Biochemist: This site, on a recombinase family protein from Actinomycetota, mixes leucines with histidines, arginines and a glutamate. How does a small binder cover greasy side chains while accommodating polar neighbours that are costly to take out of water?

The target is: MKPLMYGYVRVADEAQDDEINQTEGALRSFADTEGYCYATTFYEHQSGSHAAFEELTEELQRADAHYVVVLSLDHVSRHPLLRSHMLRRLEAHANALVLTVEP

The starting minibinder, 79 residues long, is: SERLERRLRGLIGIFLGISDEVSPADAEPFKRRFYRLWEDASDSEESQRETIRALKELATEFARFSRSRGPDLRAIRAL

Predicted structure:
């Protein structure tokens, strides 16, 4: 049975639907290629918002799921210190890791 | 600088620790402000000092709102 994987996409203010769809497509392709069952995508729409990331954390706990995919870690946060804390909190609260499509 | 980064890590840890012990509804206004602090932040020492100042004020306000956070208030003051 393939492990569940959830996508997380931070939507830039100027992003168009095609860009958002292409990003989600890349996440789904990553999951398929790497042997995961892609569950759904969480979208963060507001600049500086964390609401969707917290909903994702709750969903991981509910589903007993352990994998998140993002295009790059900038989607979590551009700030290394805050990003590090968010990743550690995800591991601590949901026992989950973030994987990236881009190297 | 490394000293400023250590102060920021400490403050981030204190704030998020308080957040874990408060109901989601009560924490939400503080968490929204917390994440918004980073929108214009940069690596410059001037920006890091401003972020430290703002985060100390926010964490202090959150700790006082949450009651019974004396140790957190002392830790914030030290950073």
């Amino acid at each position: 049975m393939k492990p569940l994987m959830y996508g997380y996409v931070r939507v830039a203010d100027e992003a168009q639907d095609d860009e958002i769809n292409q990003t989600e497509g890349a996440l789904r392709s990553f999951a398929d290629t790497e042997g995961y069952c892609y569950a759904t995508t969480f979208y963060e729409h507001q600049s500086g918002s964390h609401a969707a990331f917290e909903e994702l954390t709750e969903e991981l706990q509910r589903a007993d799921a352990h994998y998140v995919v993002v295009l790059s870690l900038d989607h979590v946060s551009r700030h290394p210190l805050l990003r590090s804390h968010m990743l550690r909190r995800l591991e601590a609260h949901a026992n989950a890791l973030v994987l990236t499509v881009e190297p | 600088s490394e000293r400023l980064e250590r102060r920021l890590r400490g403050l981030i840890g204190i704030f998020l620790g308080i957040s874990d012990e408060v109901s989601p509804a009560d924490a939400e206004p503080f968490k929204r402000r917390f994440y918004r602090l980073w929108e214009d932040a940069s690596d410059s020492e001037e920006s890091q000092r401003e972020t430290i100042r703002a985060l100390k004020e926010l964490a202090t306000e959150f700790a006082r709102f949450s009651r019974s956070r004396g140790p957190d208030l002392r830790a914030i003051r030290a950073l």

Structural biologist: Its first helix lies against the target's Leu81, His85, Arg89 and His93. Its second helix and the following loop meet the target's Ser47, Gly48, His50, Glu54, His79 and Leu82. All structures and binding changes here are computational predictions, not experimental observations.

Biochemist: What does R9S do in the binder's first helix?

Structural biologist: It is expected to enhance affinity greatly. Arg9 rests against target Leu81 and has a backbone hydrogen bond with target His85. Ser9 gives up the Leu81 contact but adds further hydrogen bonding to His85, while binder Ile12 now reaches target Leu82. A small hydroxyl side chain probably lets the helix seat better. This mutant becomes the reference, the design on which we build and compare.

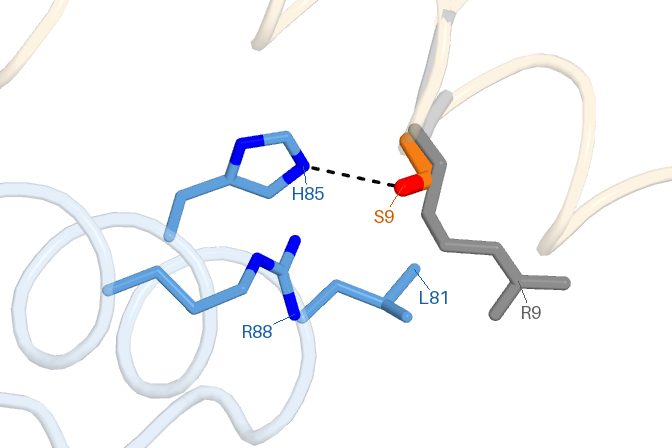
R9S, with the old side chain gray, the new one orange, and target Leu81, His85 and Arg88 blue. These views use one predicted model apiece and draw its polar contacts as dashes; the text goes by what most predictions agree on, which may be fewer bonds.

Biochemist: And W38F, in the second helix?

Structural biologist: Predicted binding is improved, so Phe38 joins the reference. Both rings lie against target His79 and Leu82, although a backbone hydrogen bond to His79 disappears. The contacts alone don't explain the gain; perhaps the smaller ring fits more comfortably.

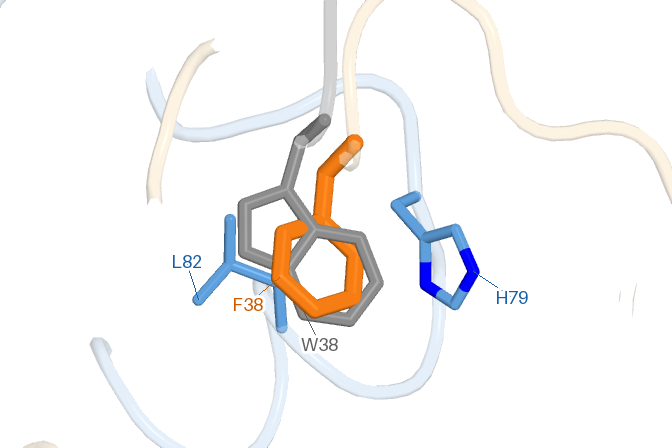
W38F beside target His79 and Leu82.

Biochemist: What about K31I, earlier in that helix?

Structural biologist: Predicted binding is sharply reduced. Lys31 forms a salt bridge with target Glu54, whereas the uncharged isoleucine finds no lasting partner. Binder Tyr35 picks up target Met86, but that apparently cannot repay the lost charge pair. Lys31 stays.

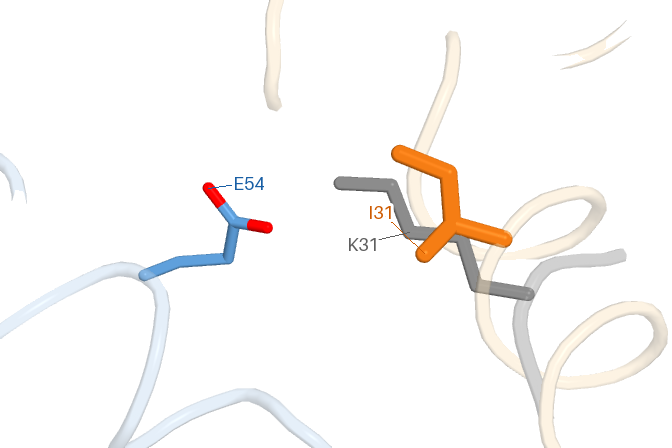
K31I with target Glu54.

Biochemist: How does D43M/Q48L fare, changing the binder's loop and third helix?

Structural biologist: The pair is expected to enhance affinity, and both are carried forward. Asp43 has no stable contact, but Met43 lays its flexible, nonpolar chain on target Pro80 and Leu81. Binder Ala41 also gains target Arg78 and His79. Binder position 48 stays off the target with either residue, so methionine is the likelier contributor, though no mutant separates them.

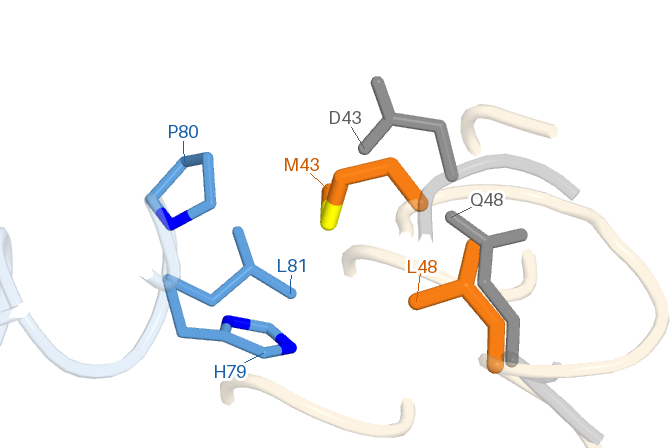
D43M/Q48L with target His79, Pro80 and Leu81.

Biochemist: What happens with K31A?

Structural biologist: It is expected to reduce affinity greatly, and is not kept. The bridge to target Glu54 is gone, and the binder adopts a different pose, with Ala31 against target His79 and Leu82. Taken with the isoleucine result, this suggests that the lysine's charge helps hold the binder in place.

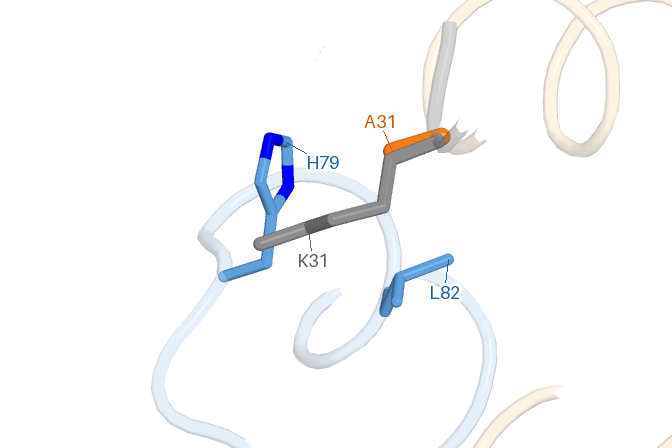
K31A with target His79 and Leu82, the old binder superimposed on the new pose.

Biochemist: And S19E/F38A, across the first two helices?

Structural biologist: Predicted binding falls steeply, and no reliable arrangement of the complex emerges. In the reference, Ser19 only grazes target Arg89, while Phe38 covers target His79 and Leu82. Removing the ring plausibly leaves a hole, but the new glutamate may share the blame.

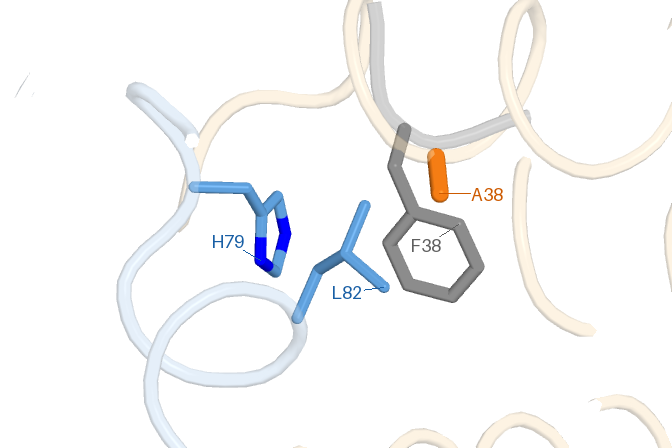
F38A with target His79 and Leu82.

Biochemist: What does reversing a first-helix charge with E5R do?

Structural biologist: Predicted binding is essentially unchanged, so Glu5 remains. Either residue leans on target Leu81, presumably through its methylene groups, which would make the charge at the tip unimportant.

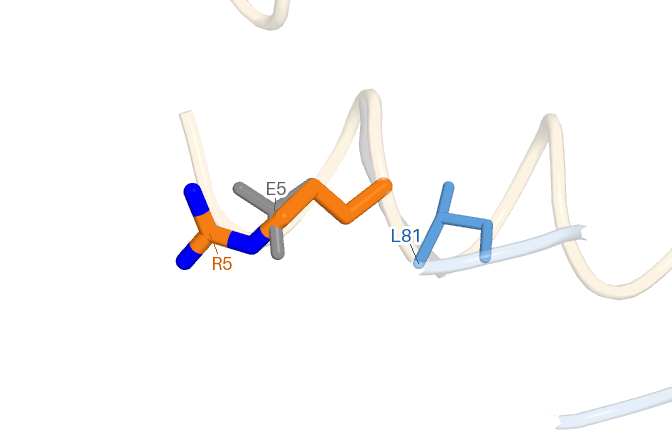
E5R beside target Leu81.

Biochemist: How about Y35F/D40E, in the second helix and loop?

Structural biologist: Expected affinity stays about level, and the reference stands. Phe35 keeps tyrosine's contacts with target His50 and Leu82 and adds Met86, suggesting that the hydroxyl is dispensable. Glu40 loses aspartate's faint touch on target His79, and binder Ala41 leaves Arg78 and His79.

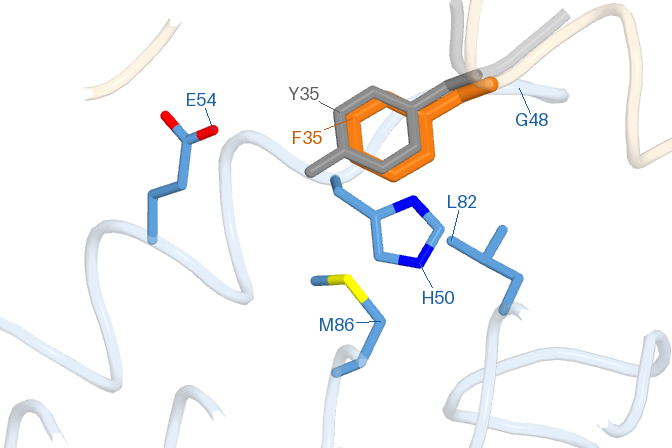
Y35F among target Gly48, His50, Glu54, Leu82 and Met86.

Biochemist: And F38N/A41I, in the same region?

Structural biologist: This mutant is expected to reduce affinity severely. Asn38 still meets target His79 but loses Leu82, and Ile41 keeps His79 but loses target Arg78. Binder Glu39 also drops its hydrogen bond to the backbone of target Gly48, though binder Leu16 gains His85. A small polar amide is probably a poor cover for leucine, but the substitutions aren't tested separately.

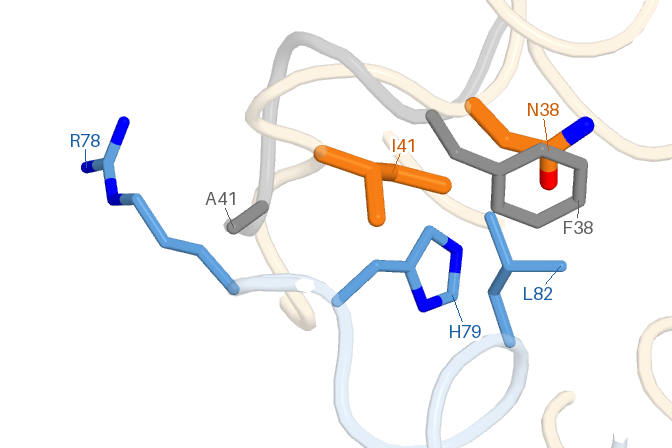
F38N/A41I with target Arg78, His79 and Leu82.

Biochemist: What comes of E5W/Y35Q?

Structural biologist: Predicted binding is reduced. Trp5 rests on target Leu81 as glutamate does. Gln35, however, leaves target His50 and Leu82 for Gly48 and Ser49, and in the binder's loop Glu39 loses target Gly48 and Ala41 loses target His79. I suspect the missing ring at 35, without being able to clear the tryptophan.

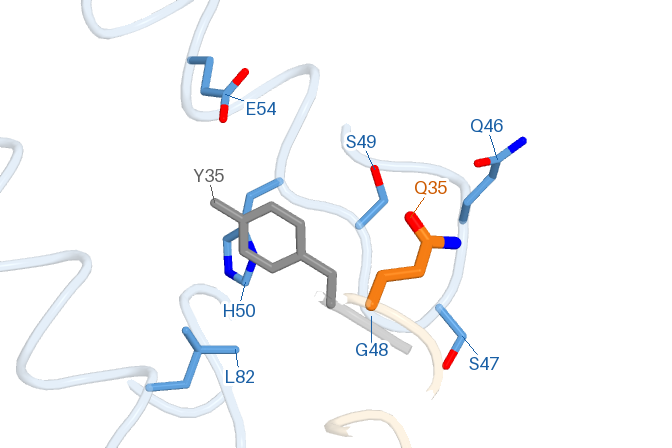
Y35Q with target Gln46, Ser47, Gly48, Ser49, His50, Glu54 and Leu82.

Biochemist: And I12F, midway along the first helix?

Structural biologist: A large drop in affinity is predicted. Phe12 touches target Leu81, Leu82 and His85, just as isoleucine does, but binder Ser9 loses its hydrogen bonds to His85. The bulkier ring may wedge the helix out of position.

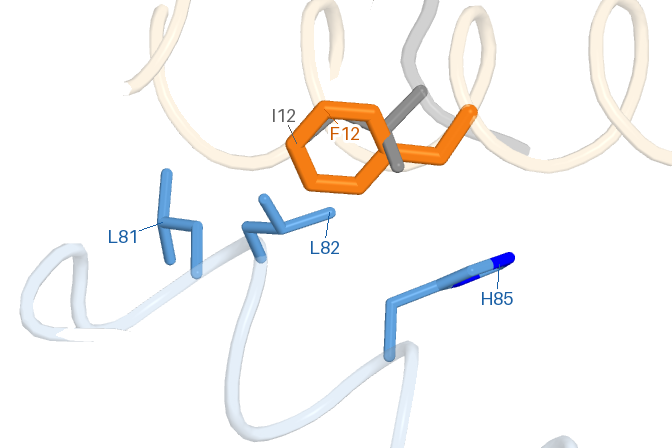
I12F with target Leu81, Leu82 and His85.

Biochemist: What about L16W/Y35L, one in each of those helices?

Structural biologist: Together they are expected to reduce affinity. Trp16 extends leucine's contact with target Arg89 to Glu54 and His85, while Leu35 shifts from target His50 and Leu82 to Gly48 and Ser49. Binder Ser9 and Glu39 lose their hydrogen bonds to the target. Greasiness alone may not suffice at 35, although tryptophan's bulk could also be responsible.

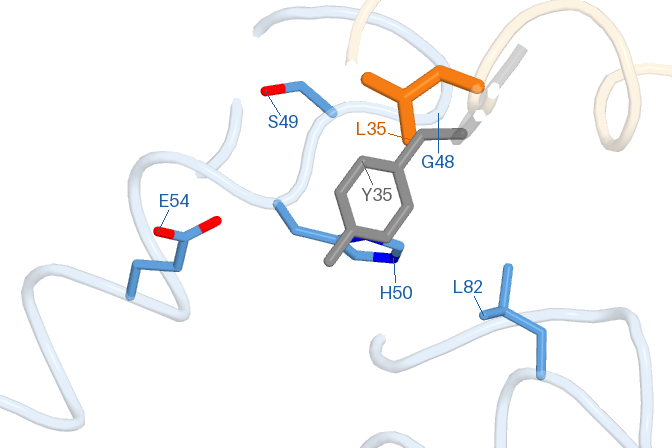
Y35L with target Gly48, Ser49, His50, Glu54 and Leu82.

Biochemist: How does L16F/E50R compare?

Structural biologist: Predicted binding is about the same, and neither is adopted. Phe16 keeps target Arg89 and adds Leu82 and His85, so a broader contact need not be a better one. Binder position 50, in the third helix, engages the target with neither charge.

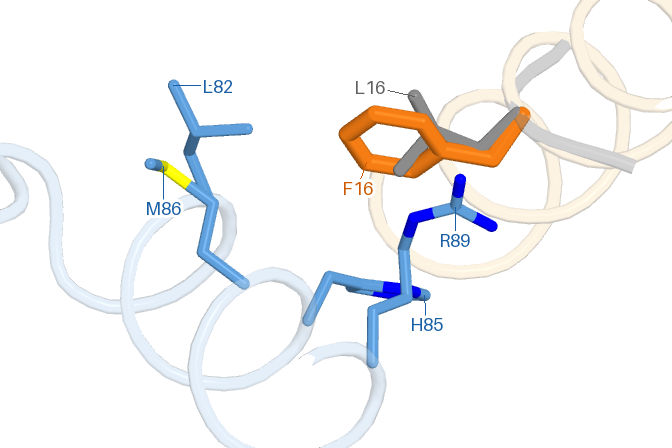
L16F with target Leu82, His85, Met86 and Arg89.

Biochemist: And S19Q/E50R?

Structural biologist: No real change in affinity is expected. Ser19 brushes target Arg89, and the longer glutamine merely brushes Glu54 as well, while binder Arg50 again has no partner. Binder Leu16 gains target His85, and Ala41 loses target Arg78 and His79.

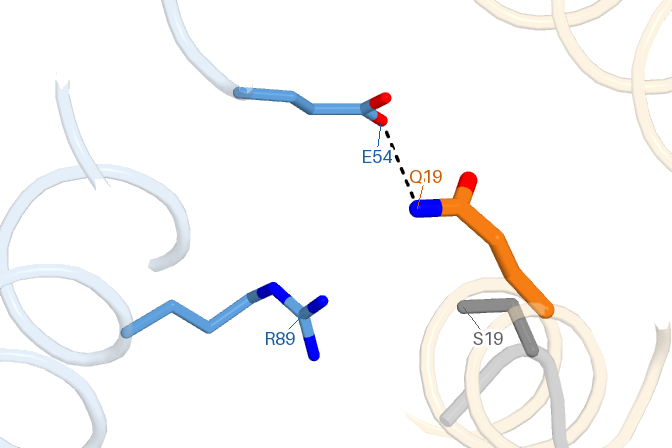
S19Q with target Glu54 and Arg89.

Biochemist: What does F34L do in the second helix?

Structural biologist: It leaves predicted binding roughly unchanged. Phe34 sits against target Leu82, which leucine hardly reaches. Binder Leu16 again gains target His85 as Ala41 loses its contacts. This ring seems to play only a supporting role.

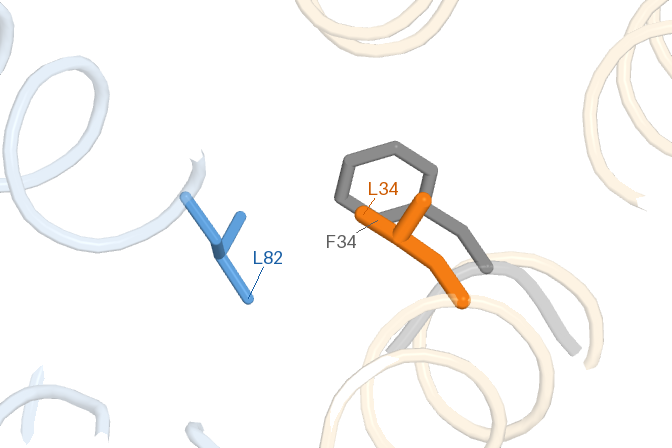
F34L beside target Leu82.

Biochemist: What about L16A?

Structural biologist: This substitution is expected to reduce affinity. Leucine lies along target Arg89, whereas alanine only skims it and His85. Binder Ser9 loses its hydrogen bonds to His85, and Ile12 loses target Leu82, though Tyr35 gains a hydrogen bond to target Glu54. Some bulk at 16 probably steadies this stretch of helix.

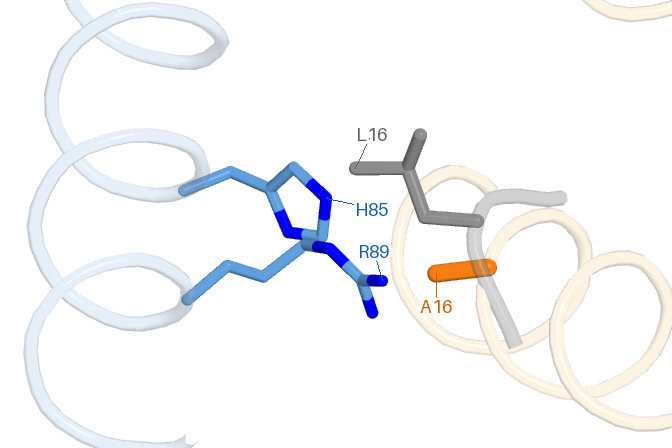
L16A with target His85 and Arg89.

Biochemist: And S19A/S42V, in the first helix and loop?

Structural biologist: Predicted binding is practically unchanged. Ala19 gives up serine's slight contact with target Arg89, and Val42, like serine, just grazes target His79. Binder Glu39 gains target Ser47, while Ala41 loses Arg78 and His79. Both substituted positions look peripheral.

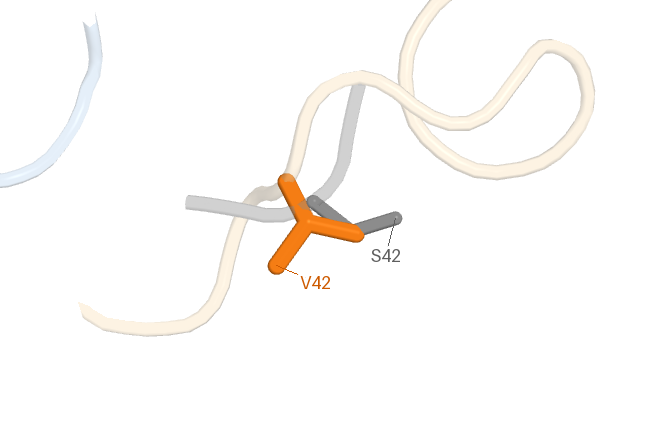
S42V, with no target residue near enough to be drawn.

Biochemist: Which design comes out best overall?

Structural biologist: The one carrying R9S/W38F/D43M/Q48L, with a confidently modelled interface and predicted binding greatly improved over the start.

Its sequence is: SERLERRLSGLIGIFLGISDEVSPADAEPFKRRFYRLFEDASMSEESLRETIRALKELATEFARFSRSRGPDLRAIRAL

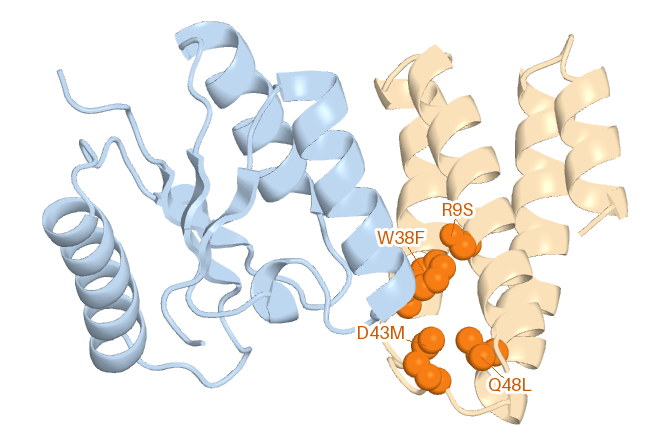
The final complex, target pale blue and binder pale orange, with the side chains changed by R9S/W38F/D43M/Q48L as orange spheres.

Biochemist: So what does this target want from a binder?

Structural biologist: The predictions favor a closely fitted nonpolar cover for the target's stretch from His79 to Leu82. On the binder, that means isoleucine at 12, phenylalanine at 38, and probably methionine at 43 and an aromatic ring at 35. Around it, they favor Ser9 hydrogen bonding to target His85, Lys31 pairing with target Glu54, and leucine or phenylalanine at 16 against target Arg89. Binder Asp20 also forms a salt bridge with Arg89, though no mutant tests it.

Binder positions 5, 19, 34, 40, 42 and 50 appear more forgiving. The changes to avoid are removing the positive charge at 31, crowding position 12 with a ring, shrinking 16 to alanine and, judging from paired substitutions, giving up the rings at 35 and 38.